Client: What surface of the target does this binder cover?

Consultant: A loop-rich face of an ErfK/YbiS/YcfS/YnhG family protein from Hyphomicrobiales, along with parts of a helix and nearby strands. All structures and outcomes here are computed predictions, with no assay behind them.

Client: The target sequence is: MVPYSENLPAGSIVIETAKRRLYHLRGDGTAVRYGIGVGREGFAWRGRERITRKAEWPDWRPPAEMIRREAAQGRILPSVMEGGPENPLGARALYLGSTLFRIHGTNQPWTIGQAVSSGCIRMTNEDVITLYSSVKIGTLVLVR

The starting minibinder, 74 residues long, is: QLSPKQQDKVIQILYERARQGDPEAKEALYYVQHYFEYAASLSGPESEAMFNSAIEVLEEYVEAHPEVAEKLKQ

Here is the predicted structure of the unmutated complex.
């Protein structure tokens, strides 16, 4: 835990994109700090969202049109990737608002702390499991 | 052909339009995000192919929306 004061409800999440850090507020002027991976500049949005869905070991499902587009190019995509070590979402997913953005684990933990092409907020599986256990549907997420 | 900076601007436009309820922007962003997620889980030529497919979705959106193409000239 680290000192971190913010005028937000206890349990809120603050993502400081430029610092590549996520803060889970405890409501007493402290927060649990996590390292995160962030996406390319185009996904660097700022604003407020709420957690609308949580999933343990989520499946990853490409849209049907994505599968069709790639098949036309001679590439066969899986219709579903079950939760597991090869799944890009890792051990947990926390879904943000009406967007497709998520806070999730990763099958590439060595990329945490770096900017890569993905648009989602990525965490090590250990860290996202810890965060997931203490986050509820409706939790406020401030991204800046 | 969109430069990387223009790609980022189109992604930001899609995000804002999707938040406002635009179904076409939601659909485009949905494909782009899934392509980038999959690309990030891969390496080499397969990852590059998924990344390029995401860029094609962005370019198709711009071609279909002249007002977006105009914004990219700034």
């Amino acid at each position: 835990m680290v000192p971190y004061s913010e005028n937000l409800p206890a349990g809120s999440i603050v993502i400081e994109t430029a610092k590549r850090r996520l803060y889970h507020l405890r409501g007493d002027g402290t927060a649990v700090r996590y390292g995160i991976g962030v996406g390319r500049e185009g996904f660097a949005w700022r604003g407020r969202e709420r957690i609308t869905r949580k999933a343990e070991w989520p499946d990853w499902r490409p849209p049907a049109e994505m599968i069709r587009r790639e098949a036309a190019q001679g590439r066969i995509l899986p219709s579903v990737m079950e939760g597991g070590p090869e799944n890009p979402l890792g051990a947990r997913a926390l879904y943000l608002g009406s967007t497709l953005f998520r806070i999730h684990g990763t099958n590439q933990p060595w990329t945490i702390g770096q900017a890569v092409s993905s648009g989602c907020i990525r965490m090590t599986n250990e860290d996202v499991i810890t965060l997931y256990s203490s986050v509820k549907i409706g939790t406020l997420v401030l991204v800046r | 052909q969109l430069s990387p900076k223009q790609q980022d601007k189109v992604i930001q436009i899609l995000y804002e339009r999707a938040r406002q309820g635009d179904p076409e922007a939601k659909e485009a962003l949905y494909y782009v995000q899934h392509y980038f997620e999959y690309a990030a889980s891969l390496s080499g030529p397969e990852s590059e192919a998924m990344f390029n497919s995401a860029i094609e979705v962005l370019e198709e959106y711009v071609e279909a929306h002249p007002e977006v193409a105009e914004k990219l000239k700034q």

What does S41F, in the binder's second helix, do?

Consultant: It is predicted to boost binding. Serine touches only target Pro88, whereas phenylalanine also reaches Trp60, Met81 and Leu89, probably covering a hydrophobic patch that serine leaves open. This candidate becomes the template, the best design so far, on which changes are made.

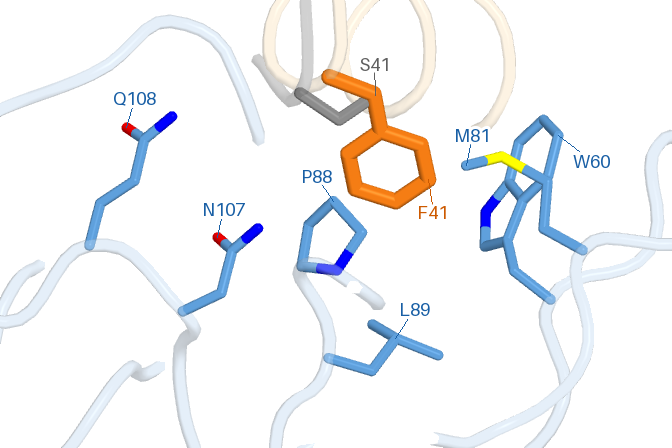
S41F near target Trp60, Met81, Pro88 and Leu89, with the old side chain gray, the new one orange and target residues blue. These views use one predicted model apiece and draw its polar contacts as dashes; the description keeps to bonds found in a majority of the models.

Client: And F36P, in the same helix?

Consultant: It underperforms badly in silico. Phe36 lies against target Arg40, Phe43 and Ser117, while proline meets only Ser118. The binder shifts, and its first helix loses its bonds to target Arg40. Lost aromatic packing or helix strain could be responsible.

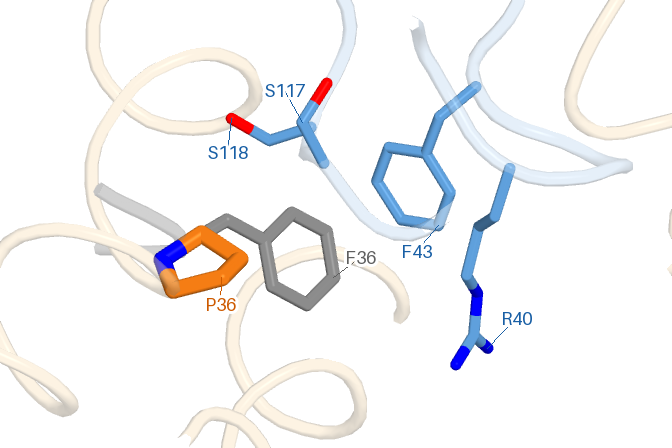
F36P beside target Arg40, Phe43, Ser117 and Ser118.

Client: What about F51Y, in the third helix?

Consultant: It is predicted to be tolerated. Phenylalanine only grazes target Arg40 and Ser117. Tyrosine adds a hydrogen bond to that arginine without evident benefit, so the template stays.

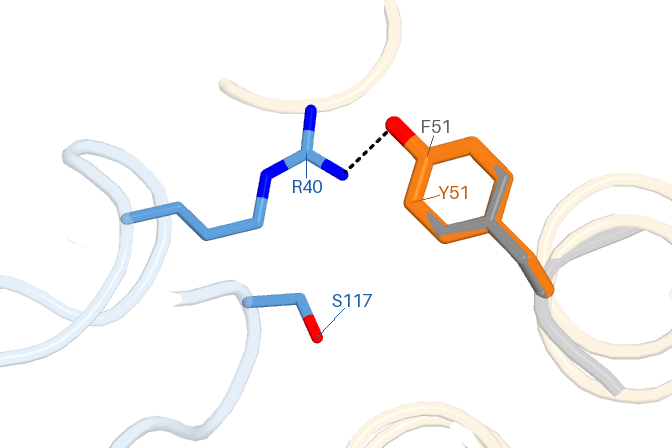
F51Y beside target Arg40 and Ser117.

Client: L29E and E37N in the second helix, with E60Y in the third?

Consultant: The combination is predicted to be severely damaging, and the binder cannot be placed reliably. In the template, Leu29 rests on target Leu100, Glu37 bonds to target Trp60 and Arg102, and Glu60 pairs with target Arg69. Removing two salt bridges while charging a hydrophobic contact may explain it, but no single change can be blamed.

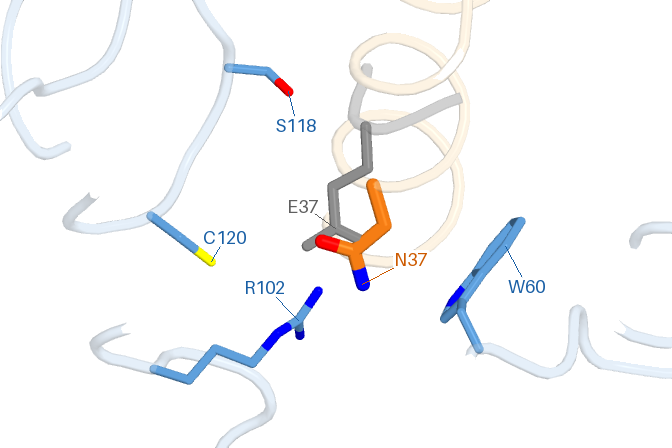
E37N with target Trp60, Arg102, Ser118 and Cys120.

Client: How does Y30N, in the second helix, fare?

Consultant: It matches the template in silico and is not adopted. Tyrosine touches target Pro63, and asparagine touches Leu100 instead, suggesting the ring is dispensable.

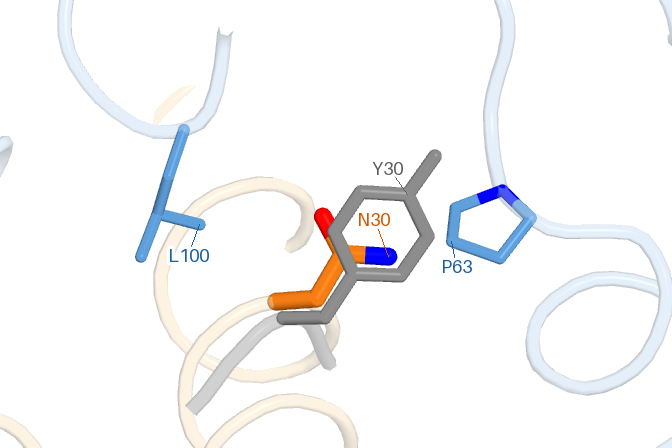
Y30N near target Pro63 and Leu100.

Client: Y31K and Y35I in that helix, plus S53T in the third?

Consultant: Together they are predicted to diminish binding. Lys31 gains a salt bridge to target Glu65, but the hydrogen bonds from binder Tyr35 and Ser53 to target Glu70 disappear and the binder moves. The new charge pair apparently cannot compensate.

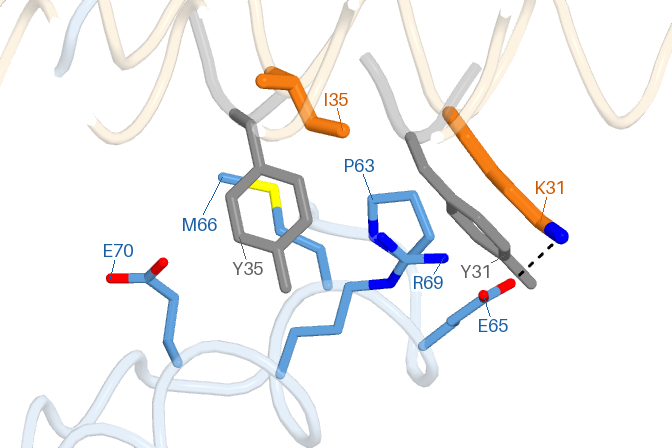
Y31K and Y35I facing target Glu65, Met66, Arg69 and Glu70.

Client: Suppose Y30N is paired with Y31L?

Consultant: That candidate outperforms the template in silico and replaces it. Asn30 again meets target Leu100. Where Tyr31 touches target Pro63 and Glu65, leucine lies along Glu65, Met66 and Arg69, plausibly suiting methionine and the nonpolar stems of its charged neighbours. Since Y30N alone is neutral, leucine is the likely contributor, at least in this pairing.

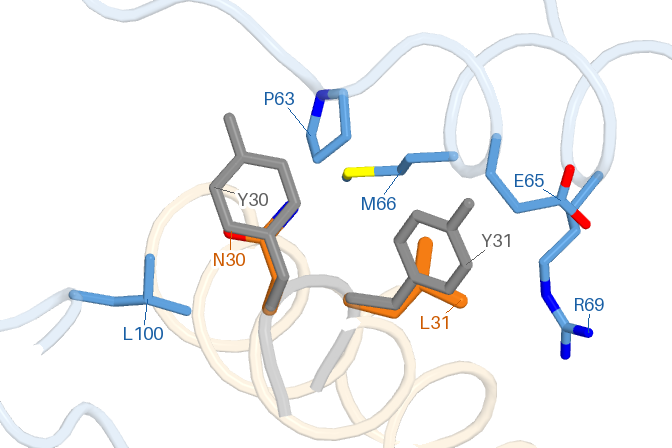
Y31L and Y30N among target Pro63, Glu65, Met66, Arg69 and Leu100.

Client: Q33M, E37D and A40S, all in the second helix?

Consultant: They are predicted to be tolerated, without displacing the template. Met33 trades glutamine's hydrogen bond to the target Gly119 backbone for packing against Leu100 and Phe101. Ser40 gains a backbone hydrogen bond to target Ser117. Asp37 keeps the links to target Trp60 and Arg102, so a shorter acid seems workable here.

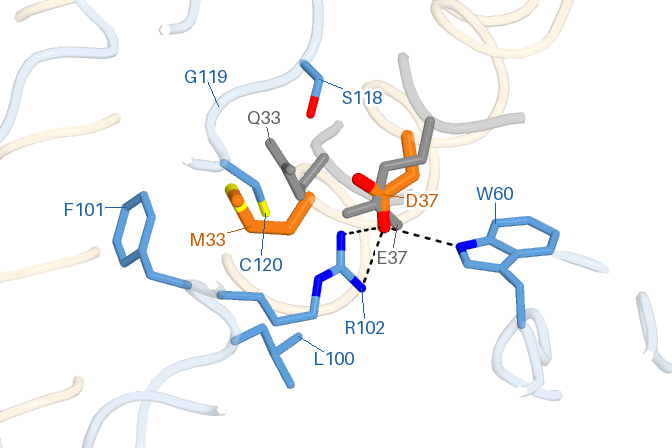
Q33M and E37D near target Trp60, Leu100, Phe101 and Arg102.

Client: What does F51E do?

Consultant: Predicted binding is essentially unchanged. Like phenylalanine, glutamate merely brushes target Ser117, and it forms no salt bridge with nearby Arg40. The template keeps Phe51.

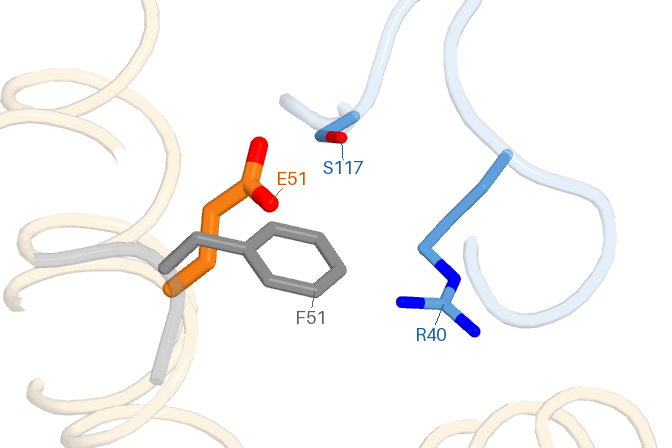
F51E beside target Arg40 and Ser117.

Client: And K26E, in the second helix?

Consultant: The charge reversal is predicted to be neutral and is not kept. Either side chain hardly reaches target Leu100, so the position appears peripheral.

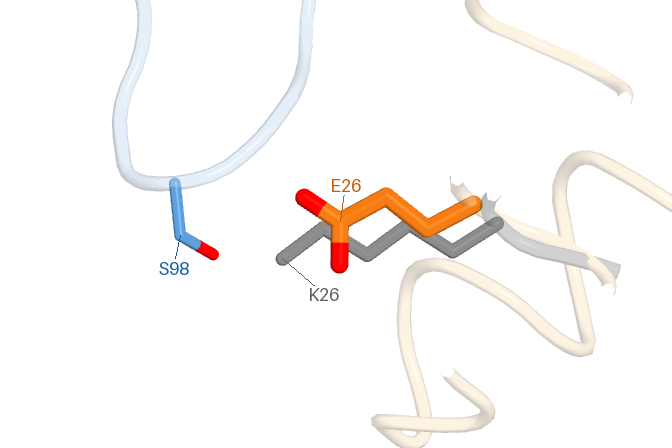
K26E near target Ser98.

Client: Q12Y in the first helix, with Y38T and F41M in the second?

Consultant: This candidate underperforms in silico. Tyr12 loses glutamine's hydrogen bonds to the target backbone at Gly42 and Ala44. Tyr38 spans target Trp60, Met66 and Leu77, while the smaller threonine reaches only Met66. Met41 keeps target Pro88 but exchanges Met81 and Asn87 for Trp60. Both polar and packing losses may matter.

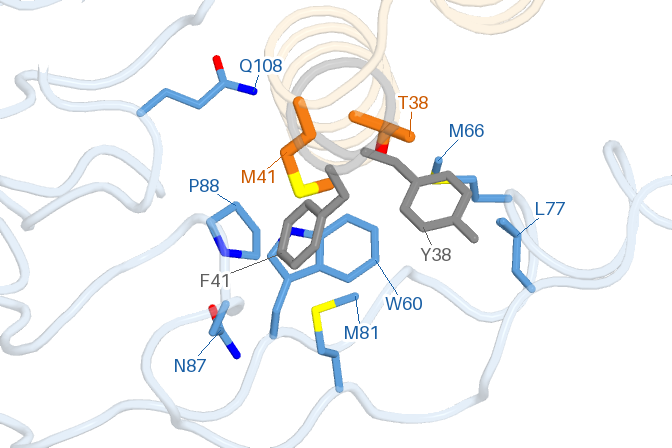
F41M and Y38T among target Trp60, Met66, Leu77, Met81 and Pro88.

Client: What if F41M comes with Q7N, in the first helix?

Consultant: That pair is predicted to be tolerated, leaving the template as it is. Asn7 touches target Gly42 instead of bonding to Arg40, and Met41 retains target Met81 and Pro88. Methionine seems an adequate hydrophobic substitute, which points toward Q12Y or Y38T in the previous candidate.

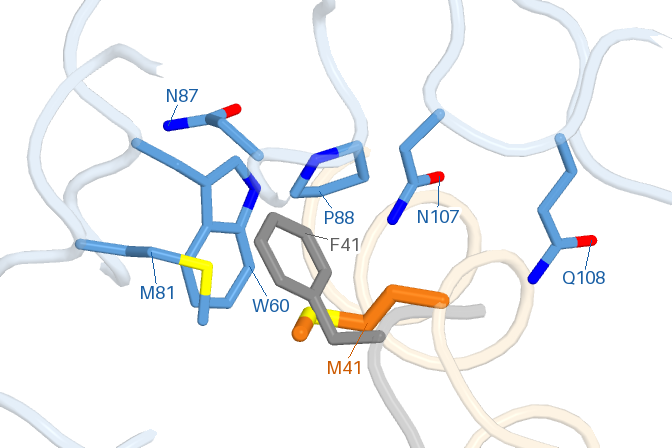
F41M near target Trp60, Met81, Asn87 and Pro88.

Client: How about E37K?

Consultant: It is predicted to diminish binding. Glutamate accepts a hydrogen bond from target Trp60 and pairs with Arg102. Lysine lies against target Trp60 and Leu89 but makes neither bond, and its positive charge probably repels the arginine.

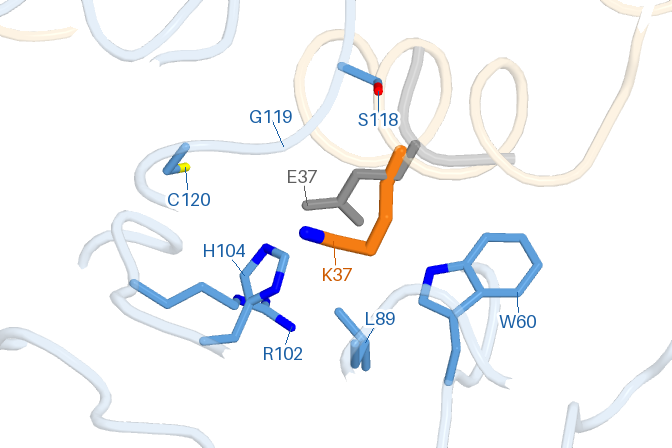
E37K near target Trp60, Leu89 and Arg102.

Client: F36P, A40L and F51L together?

Consultant: They are predicted to be advantageous, and all three enter the template. Leu40 reaches target Pro88, where alanine offers almost no contact. Pro36 keeps only target Phe43 of phenylalanine's partners, and Leu51 settles against target Phe43 and Ser117. Proline alone fares badly in an earlier template, so the leucines may compensate through hydrophobic packing, though neither is isolated. The first helix loses its bonds to target Arg40 in both cases, so that loss cannot explain the difference.

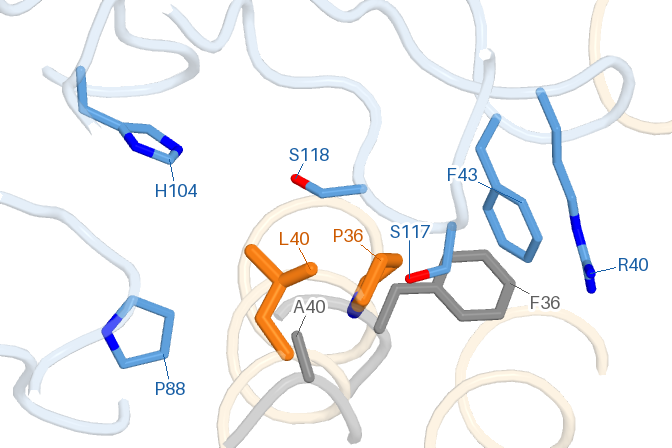
F36P and A40L among target Arg40, Phe43, Pro88 and Ser117.

Client: D8E, E37D and E60L, one in each of those three helices?

Consultant: The set underperforms in silico. Asp8 hydrogen-bonds to the target backbone at Gly42, Phe43 and Ala44, whereas the longer glutamate keeps only the Gly42 bond. Leu60 gives up the salt bridge to target Arg69. Asp37 retains its partners, making the other two changes likelier causes.

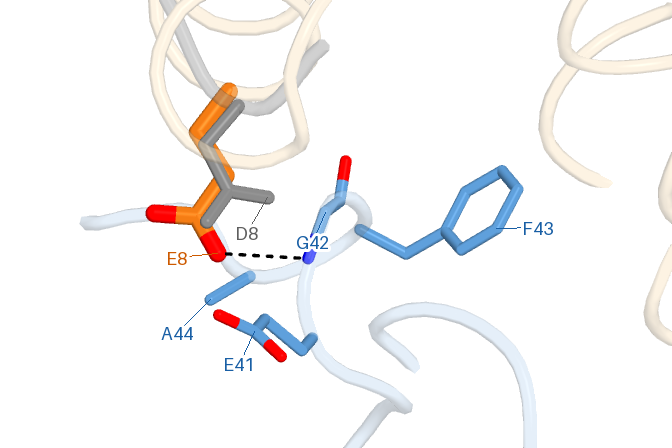
D8E beside target Glu41, Gly42, Phe43 and Ala44.

Client: What about Q33A, P36Y and E37M?

Consultant: They are predicted to be damaging. Ala33 keeps target Phe101 but loses Leu100, and Tyr36 touches target Gly119 instead of Phe43. Met37 sits against target Trp60 and Arg102 without the acid's bonds. That fits a preference for negative charge there, although the effects cannot be separated.

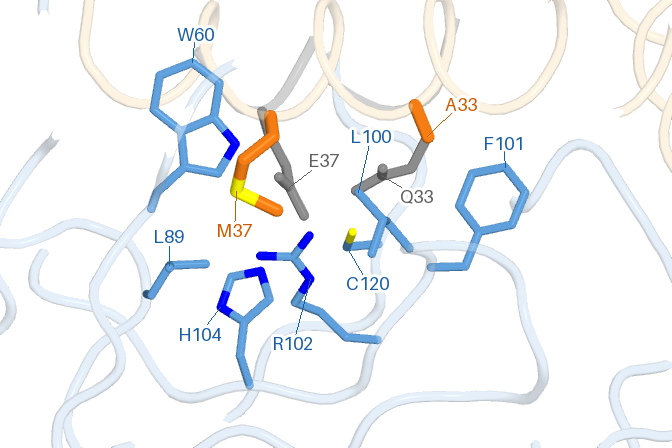
E37M and Q33A near target Trp60, Leu100, Phe101 and Arg102.

Client: And L40R?

Consultant: It is predicted to diminish binding sharply. Leucine rests on target Pro88, and with arginine no dependable arrangement emerges. A long, charged side chain may fit that nonpolar contact poorly, but there are no new contacts to confirm it.

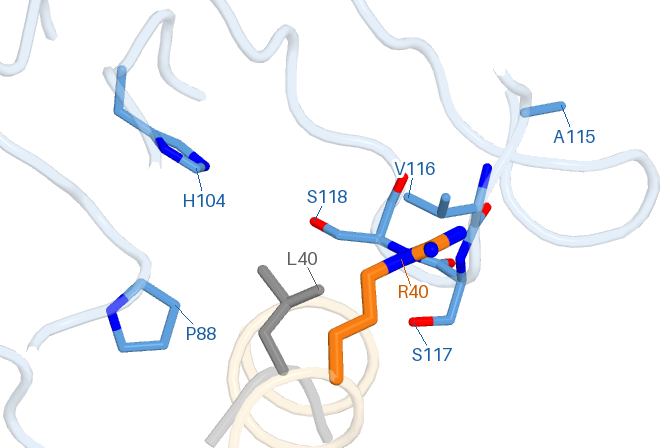
L40R laid onto the template's pose, near target Pro88, His104 and Ser117.

Client: Which design is best overall?

Consultant: The one carrying Y30N, Y31L, F36P, A40L, S41F and F51L. It far outperforms the start in silico, with a confidently predicted interface.

Its sequence is: QLSPKQQDKVIQILYERARQGDPEAKEALNLVQHYPEYALFLSGPESEAMLNSAIEVLEEYVEAHPEVAEKLKQ

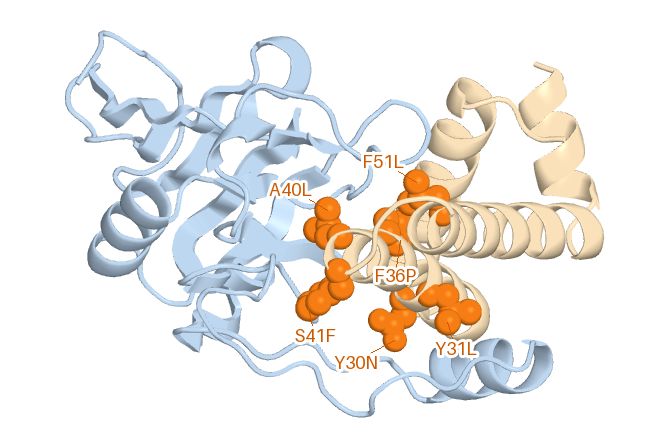
The final complex, with the target pale blue, the binder pale orange and side chains that differ from the start as orange spheres.

Client: So what does this target want from a binder?

Consultant: The predictions favor a second helix with hydrophobic side chains around one acid. Binder position 41 suits phenylalanine, or apparently methionine, against target Met81 and Pro88. Leucines at binder positions 31, 40 and 51 meet target Met66, Pro88 and Phe43 respectively. Binder position 37 favors a carboxylate for target Trp60 and Arg102.

Less directly, the combined changes favor keeping binder Asp8 and Gln12 for bonds to the target backbone, Tyr35 for target Glu70, Tyr38 for broad packing, and Glu60 for target Arg69. Binder positions 26 and 30 look permissive.

The predictions disfavor lysine at binder position 37, and probably any loss of its acid, as well as arginine at 40 and proline at 36 without accompanying changes.